# Antibody mutations at the interface with a UPF0033 domain protein

Target, a UPF0033 domain-containing protein from Sphingomonadaceae: MFVIDARGQPCPWPAVRLARALREAHPMIEIMADDPAAERELTAVAVAAGATIMRLPGELSLLFHVVAPGVVNTSFTPNG

Starting antibody Fv: VH: EVQLVESGGGLVQPGGSLRLSCAASGFTISDRPIHWVRQAPGKGLEWVGLIHTLIGVIIYDPKFQDRATISADNSKNTAYLQMNSLRAEDTAVYYCARLLLNKLRYWGQGTLVTVSS VL: DIQMTQSPSSLSASVGDRVTITCRASRDINNYLNWYQQKPGKAPKVLIYYTDKLAEGVPSRFSGSGSGTDYTLTISSLQPEDFATYYCLQAYDGLYTFGQGTKVEIK

Backbone model:
Amino acid sequence: MFVIDARGQPCPWPAVRLARALREAHPMIEIMADDPAAERELTAVAVAAGATIMRLPGELSLLFHVVAPGVVNTSFTPNG
Amino acid sequence: EVQLVESGGGLVQPGGSLRLSCAASGFTISDRPIHWVRQAPGKGLEWVGLIHTLIGVIIYDPKFQDRATISADNSKNTAYLQMNSLRAEDTAVYYCARLLLNKLRYWGQGTLVTVSS
Amino acid sequence: DIQMTQSPSSLSASVGDRVTITCRASRDINNYLNWYQQKPGKAPKVLIYYTDKLAEGVPSRFSGSGSGTDYTLTISSLQPEDFATYYCLQAYDGLYTFGQGTKVEIK
Repeated sequence: MFVIDARGQPCPWPAVRLARALREAHPMIEIMADDPAAERELTAVAVAAGATIMRLPGELSLLFHVVAPGVVNTSFTPNG
Repeated sequence: EVQLVESGGGLVQPGGSLRLSCAASGFTISDRPIHWVRQAPGKGLEWVGLIHTLIGVIIYDPKFQDRATISADNSKNTAYLQMNSLRAEDTAVYYCARLLLNKLRYWGQGTLVTVSS
Repeated sequence: DIQMTQSPSSLSASVGDRVTITCRASRDINNYLNWYQQKPGKAPKVLIYYTDKLAEGVPSRFSGSGSGTDYTLTISSLQPEDFATYYCLQAYDGLYTFGQGTKVEIK
């Protein structure tokens, strides 16, 4: 997984780094940030690129996983 | 207290199949990717694959992709590894582990699979 | 796919020795290299992540360095509890590959 540790970086820098990683075709990206506006800006970058972004709970910093468009190794269904 | 507990190991014949379980407590398995790693007796660590249930992604090491199936049951807070067409070289301790910041910080105790006639 | 070549396969050392273990990747992994310690009968424990960052609770005698394809774990003064097997893990770009391991034994 390609990791972007953007803690201590104010906006727009977390979003700039995510946009670059998506242009470089990294299939799965983990990004951490602590700027309060980062969630909105990272979401906008992911949506514009057709990528999926999810915030992961349970951390003091903002933690996100981003999957580039077209990355599917196998079909997944949450199994009951 | 994050815990991972593997189970379902045991003796199996060549050509057989086995499903291993990774029961999580102290966190919800949808919150983090779960990895499977194995280790043959006296040998090194071997990454098998991962499942990220929140995003719906499963990734395998190519050497296992034809024979391994990783899945999860969120209602049981449990991930699974199914191995098919088992051979003697599949004899190993199988671990599950949780990823954070691209490091495998939390590991289970492992479950032993023995493939023997 | 990225192959990892770890060396040496084993070494013998005394308490207080400086120990150096290397990993080489088959291509550039951009510092996405972790180091693990494993003692017999136990699960691995992360020591170093992203080339040179110490995991929580890891003693400062452990350090990592490297870039590109070549990476090094150093133990500056070997302690009795450091006799173990060490693994590198490349964690670049959606696939994960362990090195073969280095067994550090008492001399």

The site combined strand residues, including F2, V3, E30, M32, M54, H65 and V67, with loop residues M1, H26, P57, E59 and F76. Heavy CDR-H1 and CDR-H2 lay around P57, M54 and H65, while CDR-H3 and the light chain met the target's N-terminus. Antibody residues are labelled heavy or light and numbered sequentially along each chain; residues without a chain label belong to the target.

All structures and binding outcomes were computed, and none was measured. Each mutant was compared with its parent, the best design up to that point.

## Heavy N102→K and light D93→G

Heavy N102 packed against M1 and V3 and hydrogen-bonded to the M1 backbone, while its own backbone bonded to E30. Light D93 grazed P27. The pair was predicted to diminish binding, and no reliable pose emerged. A long, positive lysine may fit poorly beside the N-terminus, though the two mutations were not separated.

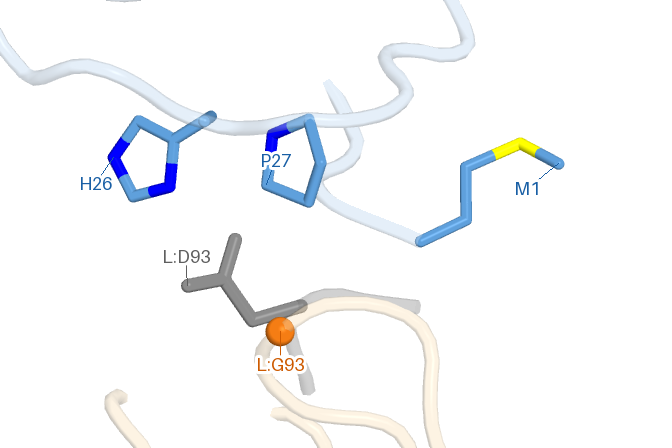
Light D93→G, laid onto the parent's pose near M1, H26 and P27, with the old side chain gray, the new one orange and target residues blue. Each close-up shows one of several predicted models, with close polar atoms joined by dashes; a bond that most other predictions lack is treated as absent in the text.

## Heavy H52→Y and L101→R

Heavy H52 packed against and hydrogen-bonded to H65, and heavy L101 rested on M32. Predicted binding diminished, and the mutant could not be placed with confidence. The larger tyrosine might not reproduce the histidine's bonding geometry, but this pair alone could not assign the loss.

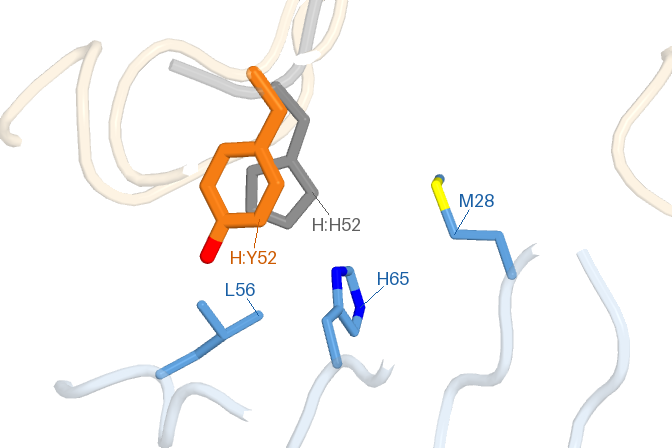
Heavy H52→Y, laid onto the parent's pose near M28, L56 and H65.

## Heavy T53→L

Heavy T53, in CDR-H2, only brushed F76. Leucine was predicted to diminish binding and left the pose uncertain. So slight a contact did not explain the result; the small, polar threonine may have helped shape the loop.

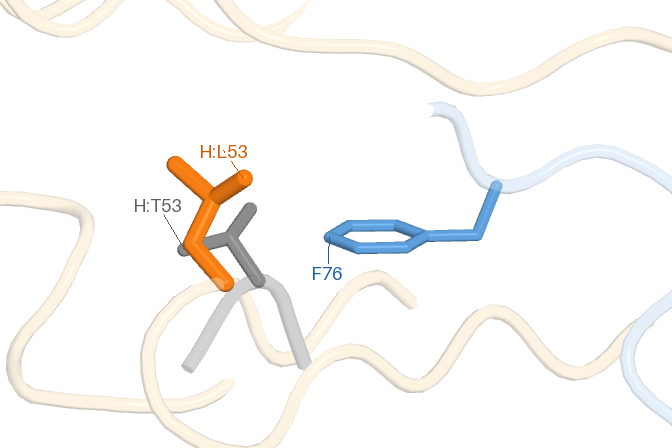
Heavy T53→L beside F76.

## Heavy R32→Y, P33→G and T53→G, with light Y96→F

Heavy R32 hydrogen-bonded to the P57 backbone, heavy P33 packed against H65, and heavy T53 skimmed F76. Light Y96 bonded to the M1 backbone. Together the mutations diminished predicted binding, with no dependable pose. Removing the arginine and the light-chain hydroxyl may have cost hydrogen bonds, and the glycines may have loosened the loops.

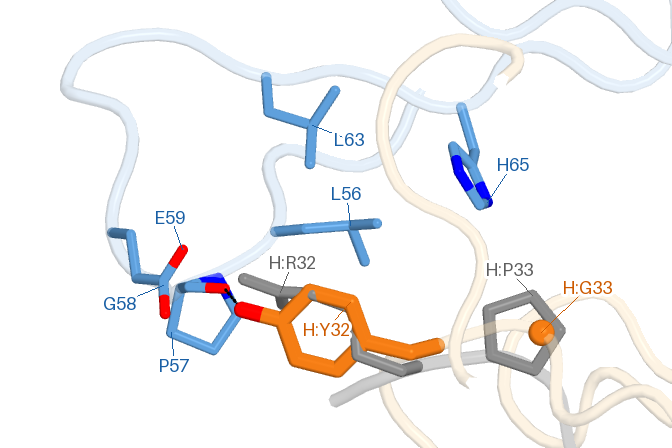
Heavy R32→Y and P33→G near P57, E59 and H65.

## Heavy L101→R

Heavy L101, in CDR-H3, packed against M32. Arginine on its own was predicted to boost binding, and this mutant became the parent.

Heavy R101 kept the M32 contact and formed a salt bridge with E59, although it also approached the like-charged R7. Light D93 gained a backbone hydrogen bond with M1. Arginine probably suited the spot because its aliphatic stem could pack while its tip reached an acid. The result also implicated heavy H52→Y in the earlier paired loss.

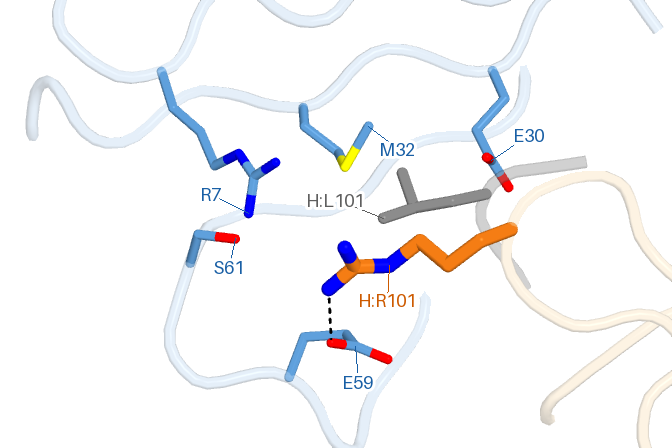
Heavy L101→R among R7, E30, M32 and E59.

## Heavy I51→L and N102→S

Heavy I51 lay against F76, and heavy N102 contacted M1 and V3, bonding to the M1 backbone. The mutant was predicted to diminish binding sharply, and its placement was unresolved. Serine may have been too short to reach the N-terminus, or the altered branching of leucine may have disturbed CDR-H2.

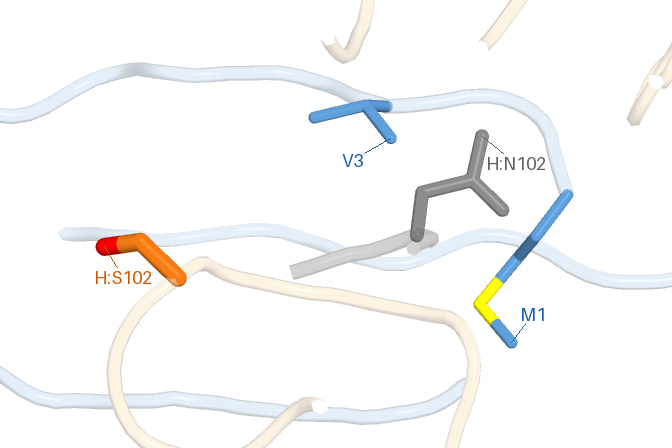
Heavy N102→S, laid onto the parent's pose near M1 and V3.

## Heavy L54→V

Heavy L54 packed against M54. This single mutation greatly diminished predicted binding and yielded no trustworthy pose. Because valine is also hydrophobic, the loss suggested that leucine's reach and shape mattered.

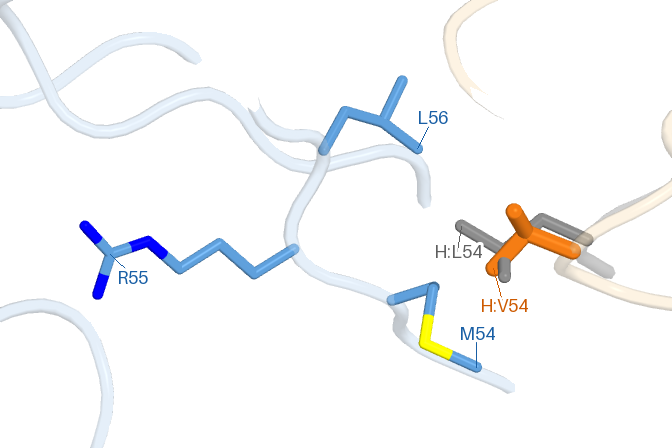
Heavy L54→V beside M54, R55 and L56.

## Heavy P33→S and G56→N

Heavy P33 rested on H65, while heavy G56 lay at the fringe of N73, T74 and F76. A large drop in binding was predicted, and the complex was not modelled reliably. Proline restricts a backbone and glycine permits unusual turns, so either replacement could have reshaped its loop.

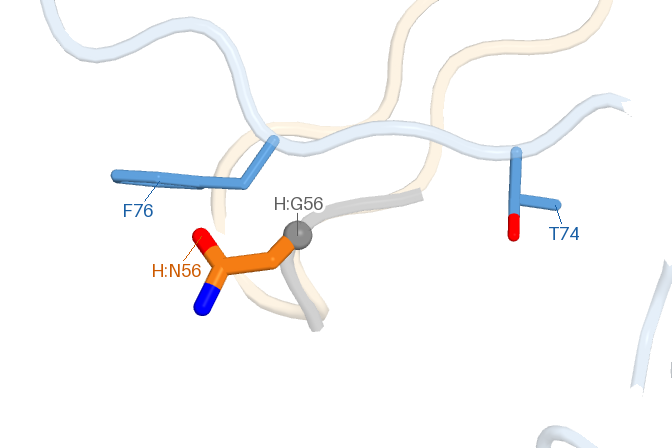
Heavy G56→N near T74 and F76.

## Heavy I51→G, T53→I, V57→G and I58→P

In this parent, heavy I51 and T53 packed against F76, heavy V57 against V67, and heavy I58 against T74. The combination was predicted to diminish binding severely, without a convincing pose. Two glycines and a proline probably stripped away packing and distorted CDR-H2, though no single cause could be identified.

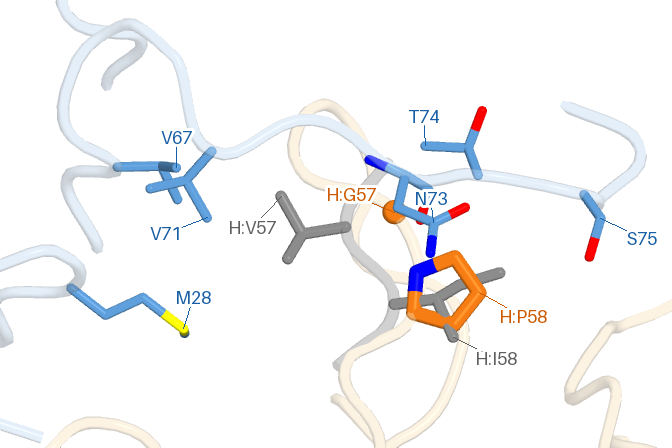
Heavy V57→G and I58→P, laid onto the parent's pose near V67, N73, T74 and S75.

## Heavy L99→T and light Y32→N

Heavy L99 made only glancing contact with M1. Light Y32 packed against F2 and V3 and hydrogen-bonded to the V3 backbone. The pair boosted predicted binding, and both mutations were carried forward.

Heavy T99 had no consistent target contact, light N32 merely grazed M1 and V3, and heavy I58 lost its packing on T74. These contacts did not explain the gain. A smaller residue at light position 32 may have given the N-terminus room to settle.

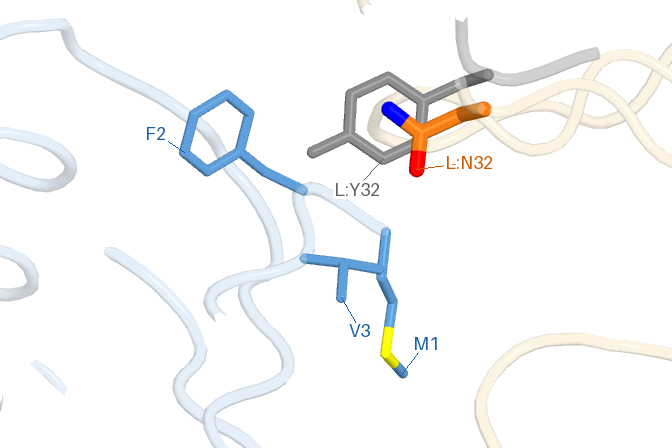
Light Y32→N beside M1, F2 and V3.

## Heavy L54→F, I58→V and N102→T, with light D93→K

Heavy L54 packed against M54 and L56, heavy I58 against F76, and heavy N102 against V3. Light D93 bonded to H26 and lay against P27. Predicted binding was greatly diminished, and no pose was well supported. The loss was consistent with a shape requirement at heavy position 54, but the other mutations, including a charge reversal, could have contributed.

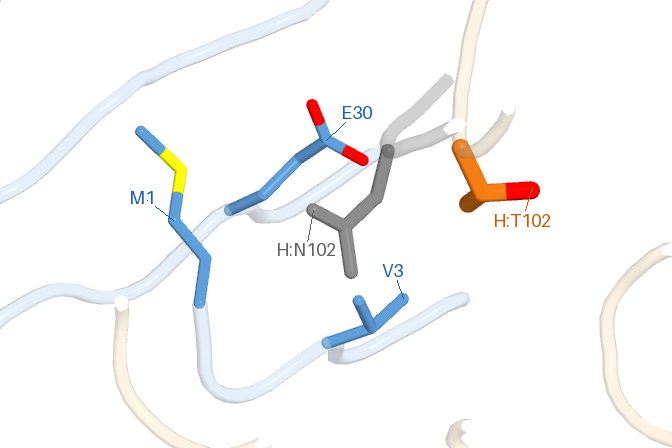
Heavy N102→T, laid onto the parent's pose near M1, V3 and E30.

## Heavy V57→L and light G94→I

Heavy V57 packed against V67, and light G94 barely reached P27. These mutations were predicted to boost binding and gave the next parent.

Heavy L57 now packed against M28 and N73, and light I94 against P27 and M28. Heavy I59 gained contact with T74, and light N32 and Y92 bonded to the M1 backbone, while heavy I51, T53 and I58 stopped packing on F76. Covering the hydrophobic M28 from both chains plausibly outweighed that loss.

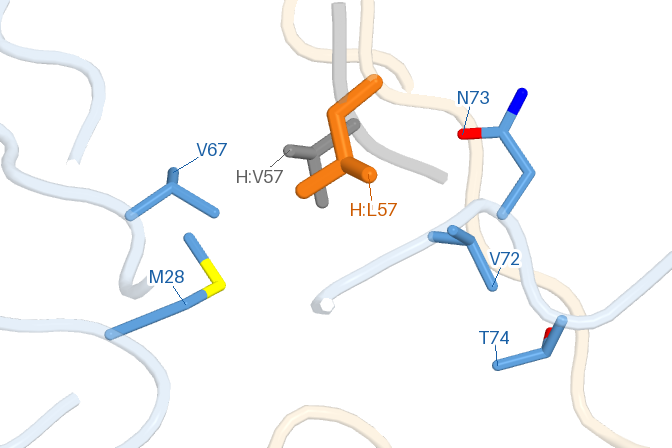
Heavy V57→L among M28, V67 and N73.

## Heavy L54→Y and T99→D

Heavy L54 lay against M54 and L56, whereas heavy T99 had no lasting target contact. The mutant was predicted to diminish binding steeply.

Heavy Y54 kept M54 but lost L56, and heavy D99 only brushed M1. CDR-H2 regained contacts with F76, and heavy H52 reached M54, but heavy I55 lost H65, heavy L57 lost N73 and heavy I59 lost T74. The bulky ring may have displaced the loop, although the new charge could also have been costly.

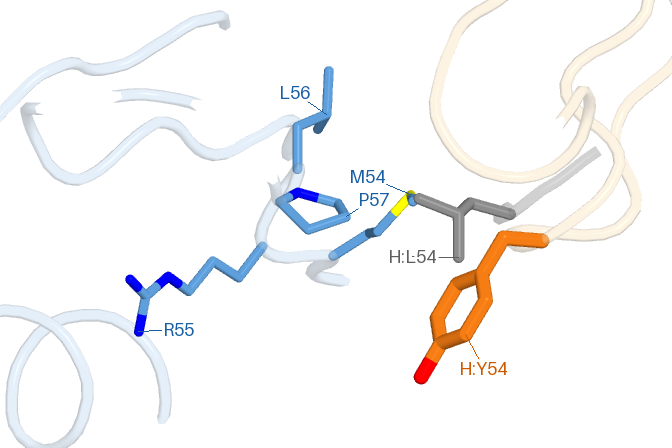
Heavy L54→Y beside M54, L56 and P57.

## Heavy G56→D and N102→D, with light N30→T and Y92→W

Heavy G56 skimmed N73, and heavy N102 packed against V3 and bonded through its backbone to E30. Light N30 rested on F2. Light Y92 packed against F2 and H26 and hydrogen-bonded to H26 and the M1 backbone. Predicted binding was essentially unchanged, so the parent was retained.

Heavy D56 made a backbone hydrogen bond to N73, heavy D102 kept V3, and heavy Y60 reached T74. Light W92 held H26 and added P27, but neither it nor light T30 packed on F2. Packing on H65, M28 and V3 also thinned elsewhere. Gains and losses apparently balanced, and glycine was evidently not indispensable at heavy position 56.

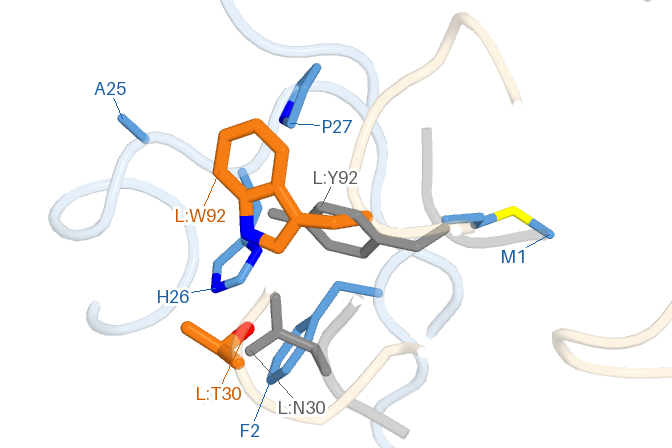
Light Y92→W and N30→T near F2, H26 and P27.

## Heavy L54→K and light D93→Y

Heavy L54 packed against M54 and L56, and light D93 was marginally in contact with M1. The prediction was for greatly diminished binding, with an indeterminate pose. A charged lysine probably matched this hydrophobic patch poorly, though the tyrosine's share was unknown.

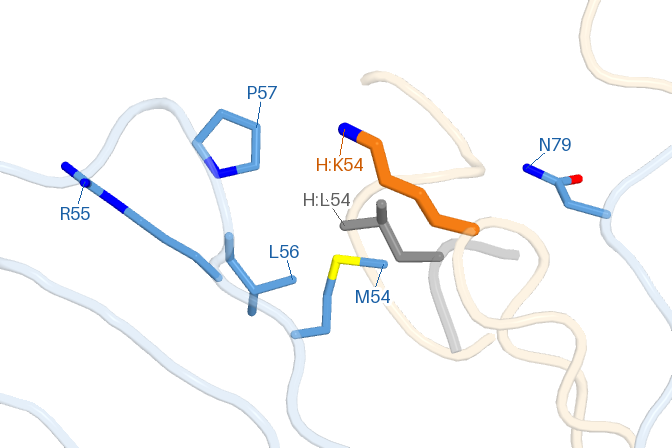
Heavy L54→K near M54, R55 and L56.

## Heavy I55→M and T99→L, with light N32→S and Y50→I

Heavy I55 packed against M54, H65 and V67, while heavy T99 made no regular contact. Light N32 bonded to the M1 backbone, and light Y50 lay against V3. The set was predicted to boost binding and was adopted as the parent.

Heavy M55 kept the isoleucine's partners and extended to T52, while the restored heavy L99 grazed M1 and H65. Light S32 and I50 preserved their predecessors' contacts. Heavy N102 regained its bond to the M1 backbone, and light I94 lost P27. Flexible methionine may have covered the strands better, but its contribution was not isolated.

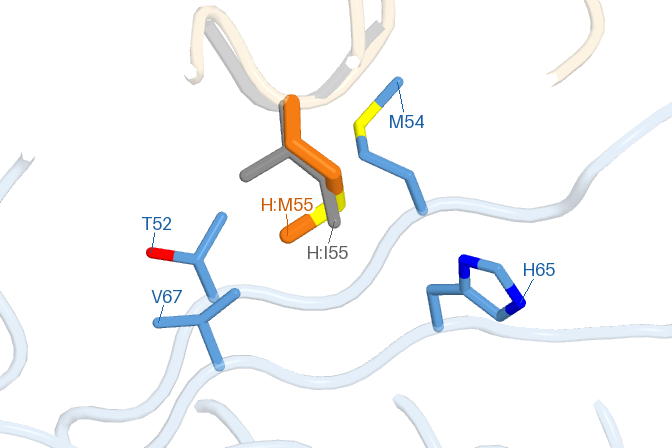
Heavy I55→M against T52, M54, H65 and V67.

## Light Y92→S and I94→F

Light Y92 packed against F2 and H26 and bonded to H26 and the M1 backbone; light I94 packed against M28. The pair diminished predicted binding and was not kept.

Light F94 spread across P27, M28 and V71, but light S92 only grazed M1. Heavy L57 and I58 lost their contacts with N73, and heavy N102 lost its bond to M1. The added phenylalanine packing apparently failed to offset these losses.

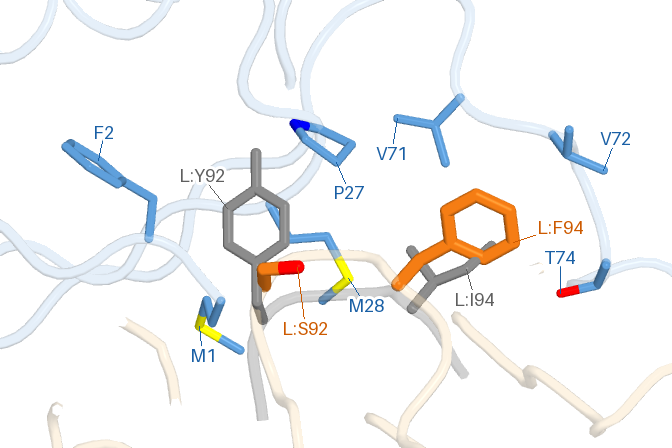
Light I94→F and Y92→S near F2, P27, M28 and V71.

## The final design and the target's preferences

Best design: VH: EVQLVESGGGLVQPGGSLRLSCAASGFTISDRPIHWVRQAPGKGLEWVGLIHTLMGLIIYDPKFQDRATISADNSKNTAYLQMNSLRAEDTAVYYCARLLRNKLRYWGQGTLVTVSS VL: DIQMTQSPSSLSASVGDRVTITCRASRDINNSLNWYQQKPGKAPKVLIYITDKLAEGVPSRFSGSGSGTDYTLTISSLQPEDFATYYCLQAYDILYTFGQGTKVEIK

This design carried heavy I55→M, V57→L and L101→R, with light Y32→S, Y50→I and G94→I. It was predicted to bind far better than the starting antibody, and its interface was modelled with confidence.

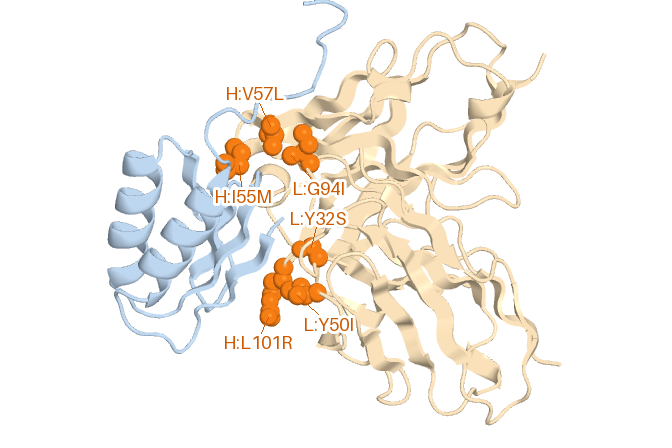
The final complex, with the target pale blue, the antibody pale orange and side chains that differ from the start shown as orange spheres.

The predictions favored aliphatic side chains over the target's exposed hydrophobic residues: heavy L54 on M54 and L56, heavy M55 across T52, M54, H65 and V67, and heavy L57 and light I94 on M28. Heavy P33 and H52 held H65 through packing and a hydrogen bond, respectively.

At the N-terminus, they favored hydrogen bonds to the M1 backbone from heavy N102 and light S32, A91 and Y92. A small polar residue suited light position 32 and an aromatic one suited light position 92, beside H26, although both were varied only in combinations.

Arginine at heavy position 101 was the only mutation to boost predicted binding on its own. In the final model it still packed against M32 near R7, but the salt bridge to E59 came from heavy R32. The models thus favored a positive partner for E59, whichever loop supplied it.

The predictions argued most strongly against replacing heavy L54, since every mutant with a shorter, aromatic or charged residue there fared far worse. They also disfavored tyrosine at heavy position 52, leucine at heavy position 53 and, less conclusively, replacing heavy P33 or adding glycines and proline to CDR-H2.